Substitutions in a minibinder against a Magnetofaba australis phosphatase domain

A tryptophan lay among the helices of the target site, with alanines and a glycine nearby and charged side chains around the rim. The target was a phosphotyrosine protein phosphatase I domain-containing protein from Magnetofaba australis, possibly just one domain of it, and the binder was a helical minibinder of 80 residues. All structures and binding outcomes here came from computational prediction, not from measurement.

Target sequence: MLFLGLHDRARSLMAERIMQREGRGRFRAYSAGVDPADAAHPMALQWLRNLKYDVAGLRPKHWRELTEAEPPLAFDFVFTLSDEAHGEMVAGWPGQSITSHWEIPDPVLTDDDDAEQGAAFADAYRMLWNRITVFVNLPLASIDHLSIQRHLRAISEQAETA

Starting binder: SEEEQEELLERFKRVLYALIREFEPDMSEEEAEEFAEALAQFLLERFIEAGVDDPEERFERAAEKYRRRLERERRRRRRQ

This is the structural model for those sequences.
């Protein structure tokens, strides 16, 4: 599965790592951006290290680096984490992925208030964690595509109220 | 000092753990402890970088902001 953000510097990197941990080997998770930054954001790396994630190899990348790799990656699921990523996906996403929009506020854009920065990263992580833990507990092998789409829509709507 | 920082971290962690357990009951005790420790460490690192004179006062502000975010989400979930 793919977590698609704008810059692939914070939210999508966190989502990838959360899915790797919470999916417990059932899912291969990746992250990418539509306009990748030069580097993962230092606060995002600091946050993930503090949560004991392995941050080795985390770097922003364009989604084409994955779909045009050797061998090319195809994704069963694509989750967009920003409106910009959603807009690009609807404009022309290759393949037959099941898609859902999980908009998460960008914690990097929080002002230089140190207290607010901590709350913003905690909130973004918690919103992703809640959505991912609902997703990984879905009975995907025993439900059809329409049921999957209904569950994904419900997950998206719950996170938007958070 | 390192000893003062560790004492601050332990106090921050204890407060944040209680908040997380109240608002995220689906998170296991181990996950909640790791999250609380990570947030406590993150805040202390931000306070050091910002040159904060009174990290305990600043932490109380951060914890209140985080509590308010958690309360808003819980109210929205109950209305859903």
């Amino acid at each position: 599965m793919l977590f698609l953000g704008l810059h692939d510097r914070a939210r999508s990197l966190m989502a990838e790592r959360i899915m790797q941990r919470e999916g417990r080997g059932r899912f291969r998770a990746y992250s990418a951006g539509v306009d990748p930054a030069d580097a993962a954001h230092p606060m995002a790396l600091q946050w993930l290290r503090n949560l004991k994630y392995d941050v080795a190899g985390l770097r922003p990348k364009h989604w084409r680096e994955l779909t045009e790799a050797e061998p090319p990656l195809a994704f069963d699921f694509v989750f967009t984490l920003s409106d910009e990523a959603h807009g690009e996906m609807v404009a022309g996403w290759p393949g037959q992925s099941i898609t859902s929009h999980w908009e998460i506020p960008d914690p990097v854009l929080t002002d230089d208030d140190d207290a607010e920065q901590g709350a913003a990263f905690a909130d973004a992580y918690r919103m992703l964690w809640n959505r991912i833990t609902v997703f990984v507990n879905l009975p995907l092998a025993s439900i059809d595509h329409l049921s999957i789409q209904r569950h994904l829509r419900a997950i998206s709507e719950q996170a938007e109220t958070a | 000092s390192e000893e003062e920082q560790e004492e601050l971290l332990e106090r921050f962690k204890r407060v944040l753990y209680a908040l997380i357990r109240e608002f995220e009951p689906d998170m296991s005790e181990e996950e909640a402890e790791e999250f609380a420790e990570a947030l406590a460490q993150f805040l202390l690192e931000r306070f050091i970088e910002a040159g904060v004179d009174d990290p305990e006062e600043r932490f109380e502000r951060a914890a209140e902001k985080y509590r308010r975010r958690l309360e808003r989400e819980r109210r929205r979930r109950r209305r859903q």

At the start, the binder's second helix lay against target Trp47, Gly118 and Ala122, its third helix ran along the target from Asp113 to Arg126, and a loop reached target Arg126, Trp129 and Asn130. Each variant was made from the template, meaning the best design up to that point, and all substitutions were in the binder.

1. R46Y replaced an arginine in the second helix that rested against target Met43 and Asp114 and hydrogen-bonded to target Gln46. The substitution was predicted to destabilize the complex severely. The binder could no longer be placed reliably, so no new contacts could be read. A rigid aromatic ring may have fitted poorly where a flexible chain had been.

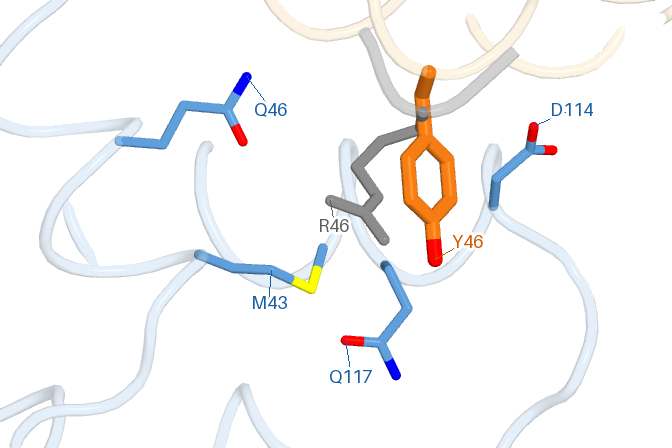
R46Y near target Met43, Gln46 and Asp114, with the old side chain in gray, the new one in orange and target residues in blue. These views use one predicted model apiece and draw its polar contacts as dashes; the text goes by what most predictions agree on, which may be fewer bonds.

2. E34R reversed the charge of a second-helix glutamate that only grazed target Leu51. It was predicted to be tolerated, with no clear gain, and was not kept. The arginine came near the like charge of target Arg21, while binder Phe35 picked up contact with target Arg126. The position was probably too peripheral to matter much.

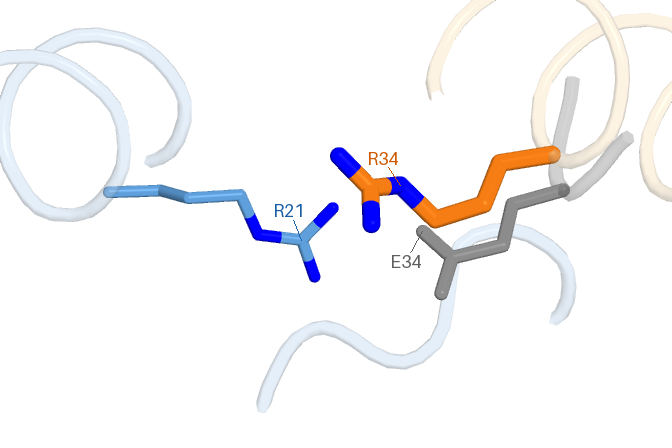
E34R beside target Arg21.

3. M27F, E31Q and A38Y were made together. Binder Met27, in the loop, and Glu31, in the second helix, had both touched target Trp129, while binder Ala38 sat against target Asn50 and Leu51. By the model, the variant was far less likely to bind, and its placement was uncertain. Tyrosine may have overfilled the space of the alanine, though no substitution was tested alone.

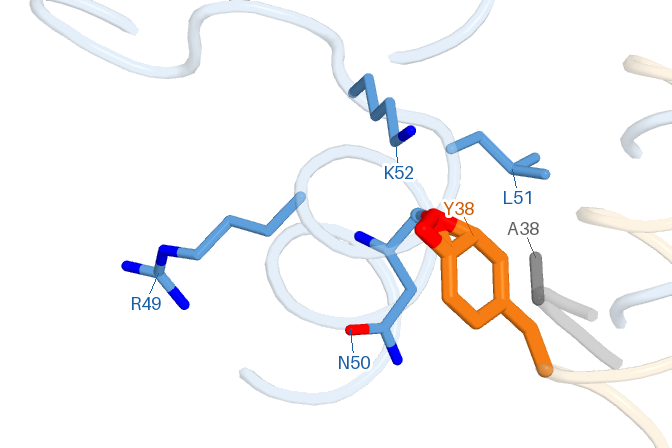
A38Y with target Arg49, Asn50, Leu51 and Lys52.

4. A62V enlarged a third-helix alanine that touched target Ala115. The predicted effect was positive, and the variant became the template. Valine lay against target Glu116, and contacts shifted elsewhere: binder Phe35 reached target Arg126 and binder Ala38 reached target Trp47, while binder Phe42 left target Phe121. The extra methyl groups probably filled the space against the target helix better.

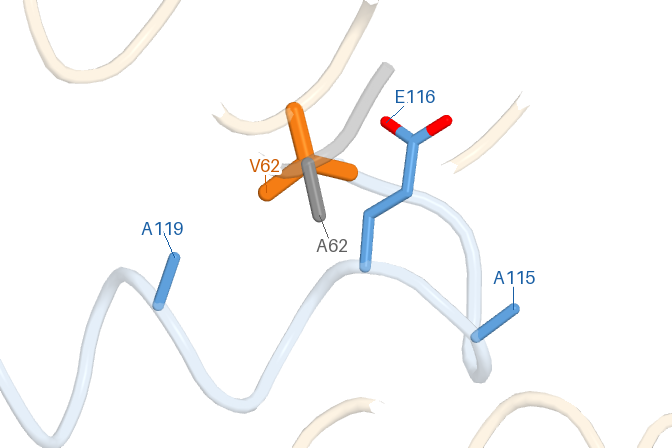
A62V facing target Ala115, Glu116 and Ala119.

5. L39W, Q41N and E73Y altered both interface helices. Binder Leu39 had lain against target Trp47 and Ala122, binder Gln41 had brushed target Asn50, and binder Glu73 had formed a salt bridge with target Arg126. The combination was predicted to be highly damaging. Tryptophan kept the leucine's partners and added target Ala119, but tyrosine traded the salt bridge for contact with target Glu160. The lost charge pair was a plausible cause, although crowding at position 39 could have contributed.

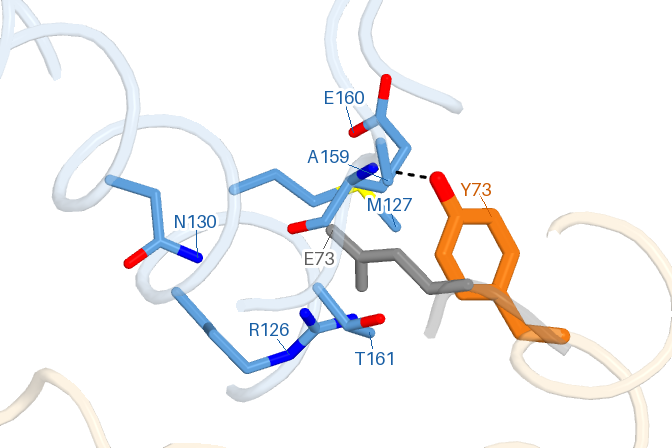
E73Y among target Arg126, Asn130, Glu160 and Thr161.

6. V62G removed the side chain that lay against target Glu116. It was predicted to weaken binding. Glycine made only glancing contact with target Ala115, and binder Arg58 lost its salt bridge to target Asp113. Both the emptied space and glycine's tendency to loosen helices were likely costs.

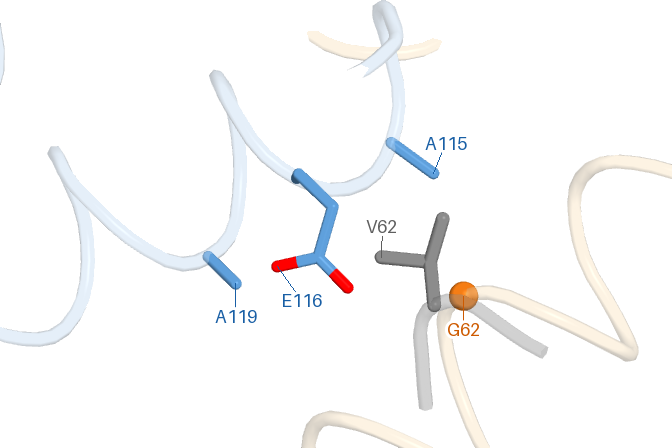
V62G opposite target Ala115, Glu116 and Ala119.

7. F35S, K65R and Q80L were combined. Binder Phe35, in the second helix, had nestled among target Trp47, Ala122, Tyr125 and Arg126, binder Lys65 had paired with target Glu116, and the binder's terminal Gln80 had hydrogen-bonded to the backbone of target Glu157. The predicted effect was strongly negative, and no dependable arrangement of the complex emerged. A small polar serine in a largely hydrophobic site was the likeliest culprit, but its effect was not isolated.

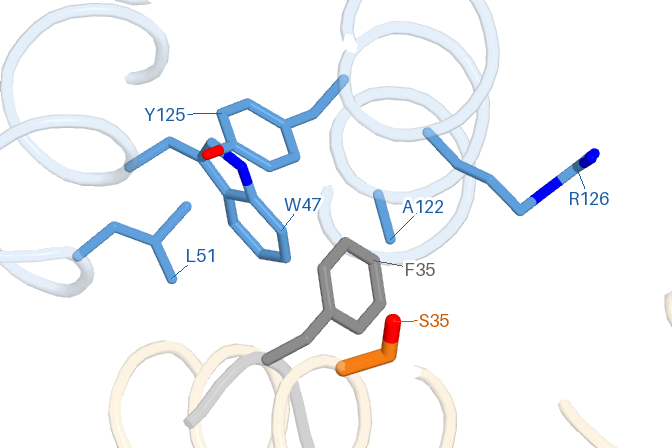
F35S with target Trp47, Ala122, Tyr125 and Arg126.

8. F35M exchanged the same ring, which touched target Trp47, Ala122, Tyr125 and Arg126, for a flexible hydrophobic chain. This was predicted to destabilize the complex. Methionine kept the other partners but missed target Trp47, and new contacts along the third helix did not compensate. Hydrophobicity alone seemed insufficient without the breadth of the ring.

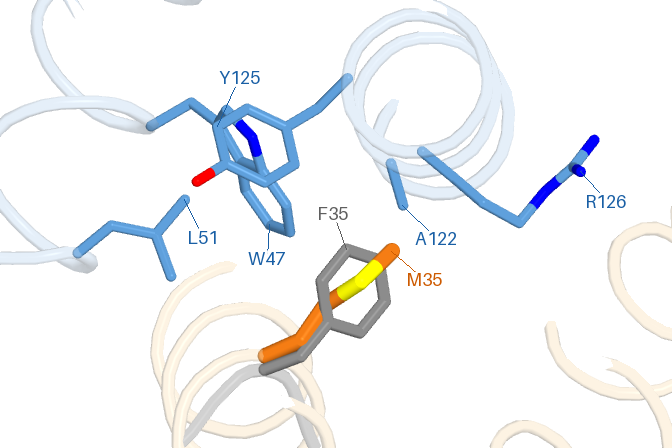
F35M amid target Trp47, Leu51, Ala122, Tyr125 and Arg126.

9. E45Q, R46I and V52H changed the end of the second helix and the following loop. Binder Glu45 had skimmed target Gln46 and Asn50, binder Arg46 by now rested on target Ala115, and binder Val52 had scarcely reached that alanine. The set was predicted to be advantageous and was carried forward as the template. Isoleucine lay against target Asp114 and Ala115, and binder Leu43 and Val62 also closed on Ala115. The glutamine remained marginal and the histidine had no lasting contact. Tighter hydrophobic packing around the alanine was a reasonable explanation, though the credit could not be divided.

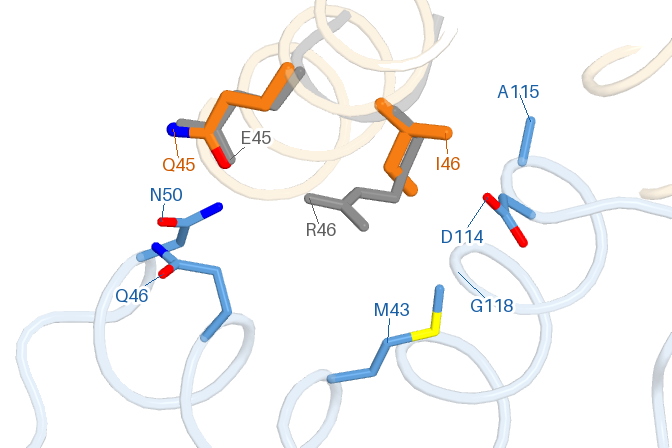
R46I and E45Q with target Gln46, Asn50, Asp114 and Ala115.

10. E24D shortened a loop glutamate that leaned on target Arg126, formed a salt bridge with it and hydrogen-bonded to target Asn130. The predicted effect was neutral, and the template stayed as it was. Aspartate kept both polar interactions while giving up the packing, which suggested that the carboxylate mattered more than the chain length.

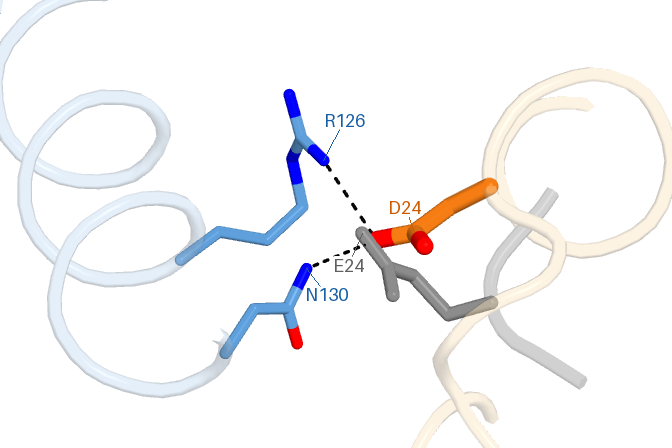
E24D beside target Arg126 and Asn130.

11. E73V replaced the third-helix glutamate that formed a salt bridge with target Arg126. It was predicted to weaken binding greatly. Valine only brushed target Glu160 and Thr161, binder Tyr66 lost a hydrogen bond to target Arg126, and binder Arg69 ended up near that same positive charge. The target arginine appeared to need an acidic partner on this helix.

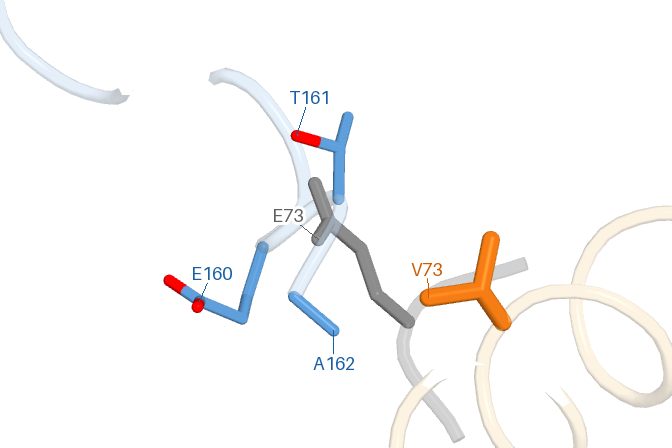
E73V near target Glu160, Thr161 and Ala162, with the old binder superimposed on the new pose.

12. E24A, V62A and E73H replaced both glutamates paired with target Arg126 and trimmed the valine on target Ala115. By the model, this variant was less likely to bind. Binder Ala24 hardly reached the arginine, binder Ala62 still touched target Ala115, and the histidine lay against target Ala162 and hydrogen-bonded to its backbone. The lost salt bridges probably contributed. The histidine's new contacts may have made the penalty milder than that of E73V, but this remained uncertain.

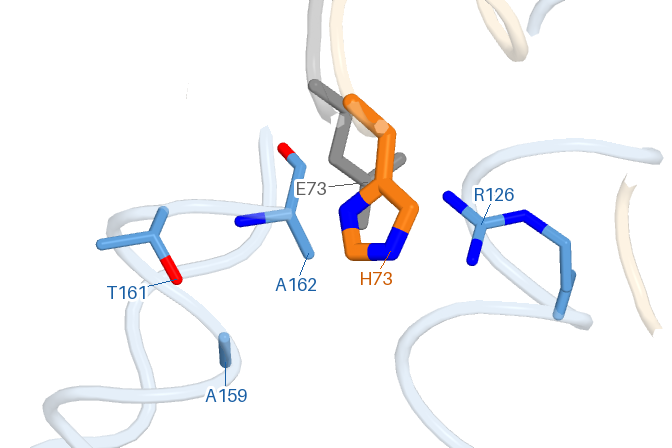
E73H with target Arg126, Ala159, Thr161 and Ala162.

13. M27I, V62I and R76M changed the loop methionine on target Trp129, the valine on target Ala115 and a third-helix arginine that grazed target Glu160 and Thr161. The predicted effect was negative. Both isoleucines kept the earlier partners, and binder Ile62 added target Glu116, while the new methionine found no stable partner. Binder Ala38 lost its backbone hydrogen bond to target Asn50. These small changes did not clearly explain the result.

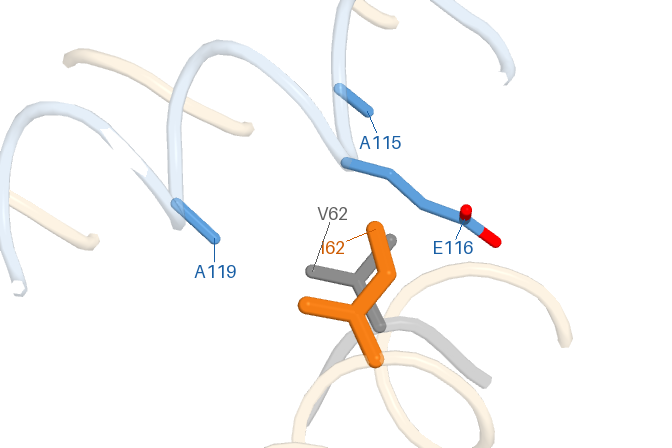
V62I against target Ala115, Glu116 and Ala119.

14. D26N, E31Q and I46Y came together. Binder Asp26 had made no persistent contact, binder Glu31 had touched target Trp129 near the like charge of target Glu22, and binder Ile46 had covered target Asp114 and Ala115. The variant was predicted to destabilize the complex markedly. Glutamine kept the tryptophan contact without the repulsion, and asparagine just reached the same ring. Tyrosine met target Met43 and Asp114 but left Ala115. Given the result of R46Y, tyrosine was the main suspect, although E31Q had also appeared in an unfavorable variant.

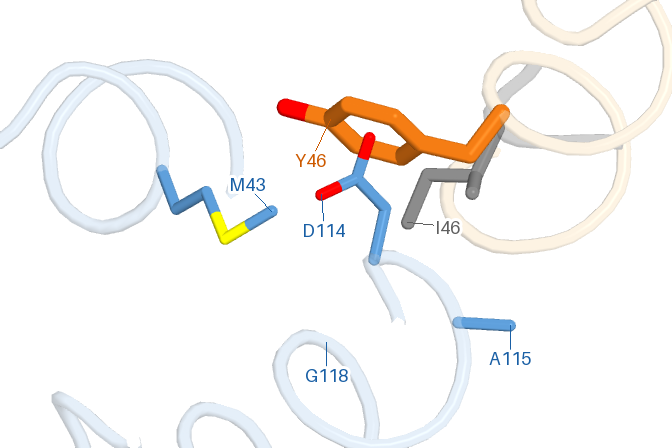
I46Y with target Met43, Asp114, Ala115 and Gly118.

15. E7A, Q41R and I46R altered a first-helix glutamate with no regular target contact, the glutamine that brushed target Asn50 and the isoleucine on target Asp114 and Ala115. Together they were predicted to be very damaging. Binder Arg46 touched target Asp114 without forming a salt bridge and lost Ala115, and binder Arg69 lost its pairing with target Asp123. The result was consistent with position 46 benefiting more from compact packing than from positive charge, though the other substitutions could have played a part.

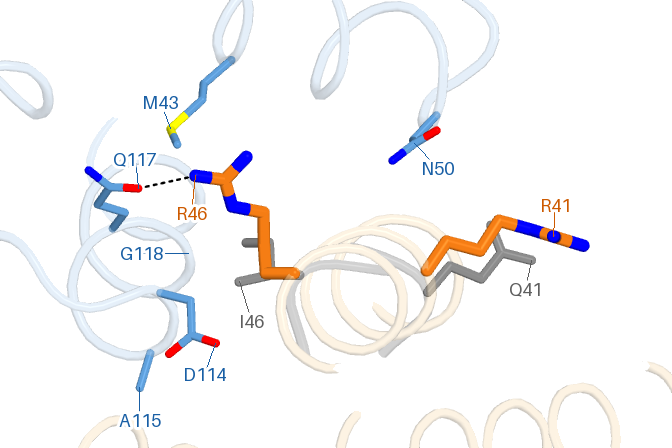
I46R and Q41R with target Met43, Asn50, Asp114 and Ala115.

16. Q45N shortened a second-helix glutamine that lightly touched target Gln46 and Asn50. Binding was predicted to weaken. Asparagine had no consistent contact with the target, and the backbone hydrogen bond between binder Ala38 and target Asn50 disappeared. Asparagine suits helices less well than glutamine, which may have unsettled this stretch.

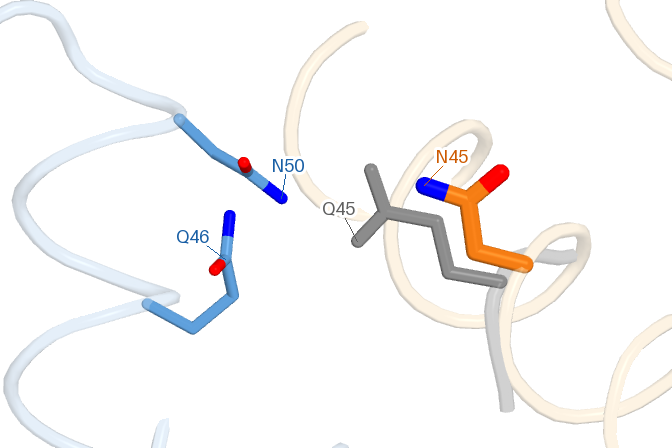
Q45N near target Gln46 and Asn50.

17. F42L replaced a second-helix ring that touched target Met43, Gln46, Trp47 and Gly118. It was predicted to stabilize the complex, and the variant became the template. Leucine retained only target Gln46 and Gly118, so the contacts did not account for the gain. The smaller side chain may have fitted between the target helices with less strain.

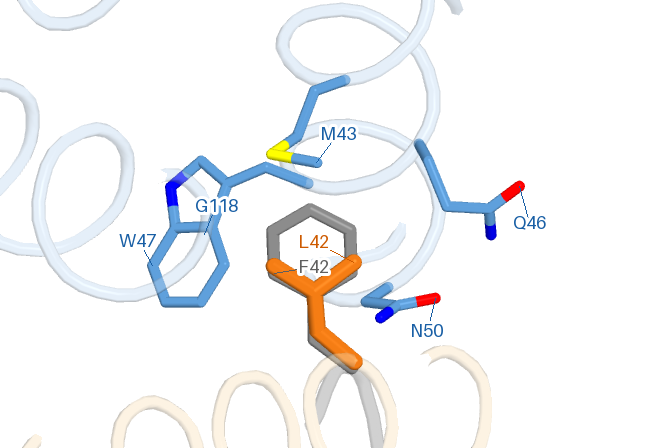
F42L among target Met43, Gln46, Trp47 and Gly118.

18. L39E, I46R and D53E changed the leucine on target Trp47 and Ala122, the isoleucine on target Asp114 and Ala115, and a loop aspartate with no lasting target contact. The variant was much less likely to bind, by the model, which found no convincing position for it. Placing charges at two hydrophobic interface positions was the probable cause, although their shares could not be separated.

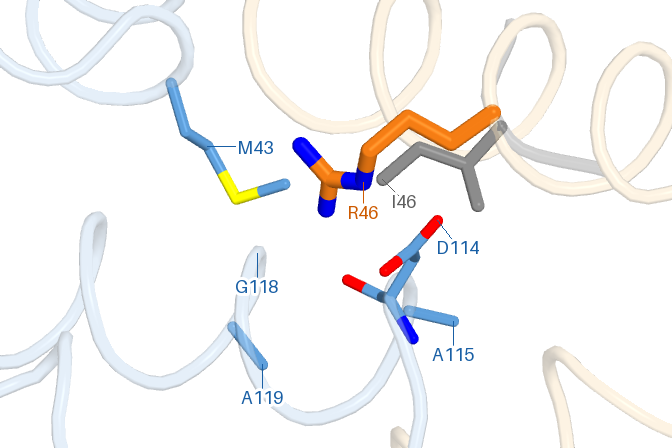
I46R near target Met43, Asp114, Ala115 and Gly118, with the variant superimposed on the earlier design's pose.

The best design was variant 17, which carried F42L, E45Q, R46I, V52H and A62V. By the model, it was far more likely to bind than the starting design, and its interface was predicted with confidence.

Final binder: SEEEQEELLERFKRVLYALIREFEPDMSEEEAEEFAEALAQLLLQIFIEAGHDDPEERFERVAEKYRRRLERERRRRRRQ

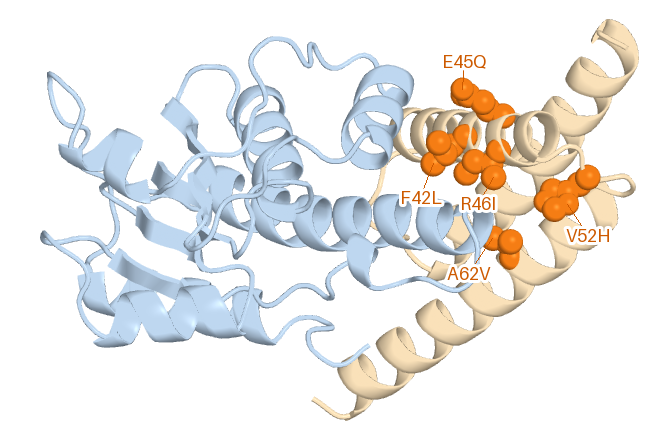
The final complex, with the target in pale blue, the binder in pale orange and the side chains that differ from the start as orange spheres.

Against this target, the predictions favored a closely fitted hydrophobic face. Binder Phe35, Ala38 and Leu39 surrounded target Trp47, and phenylalanine did better than methionine at position 35. Near target Ala115 and Gly118, medium aliphatic side chains were preferred: leucine over phenylalanine at binder position 42, valine over alanine or glycine at 62 and, on evidence from combined substitutions, isoleucine at 46.

At the rim, the predictions favored complementary charge, above all binder Glu73 opposite target Arg126, with either glutamate or aspartate at binder position 24. The best design also set binder Arg58, Arg61, Lys65 and Arg69 against the target's acidic Asp113, Glu116 and Asp123. The predictions argued against tyrosine at binder position 46, glycine at 62, asparagine at 45 and loss of the acid at 73. Less directly, they disfavored serine at 35, a bulky residue at 38, tryptophan or glutamate at 39, and arginine at 46.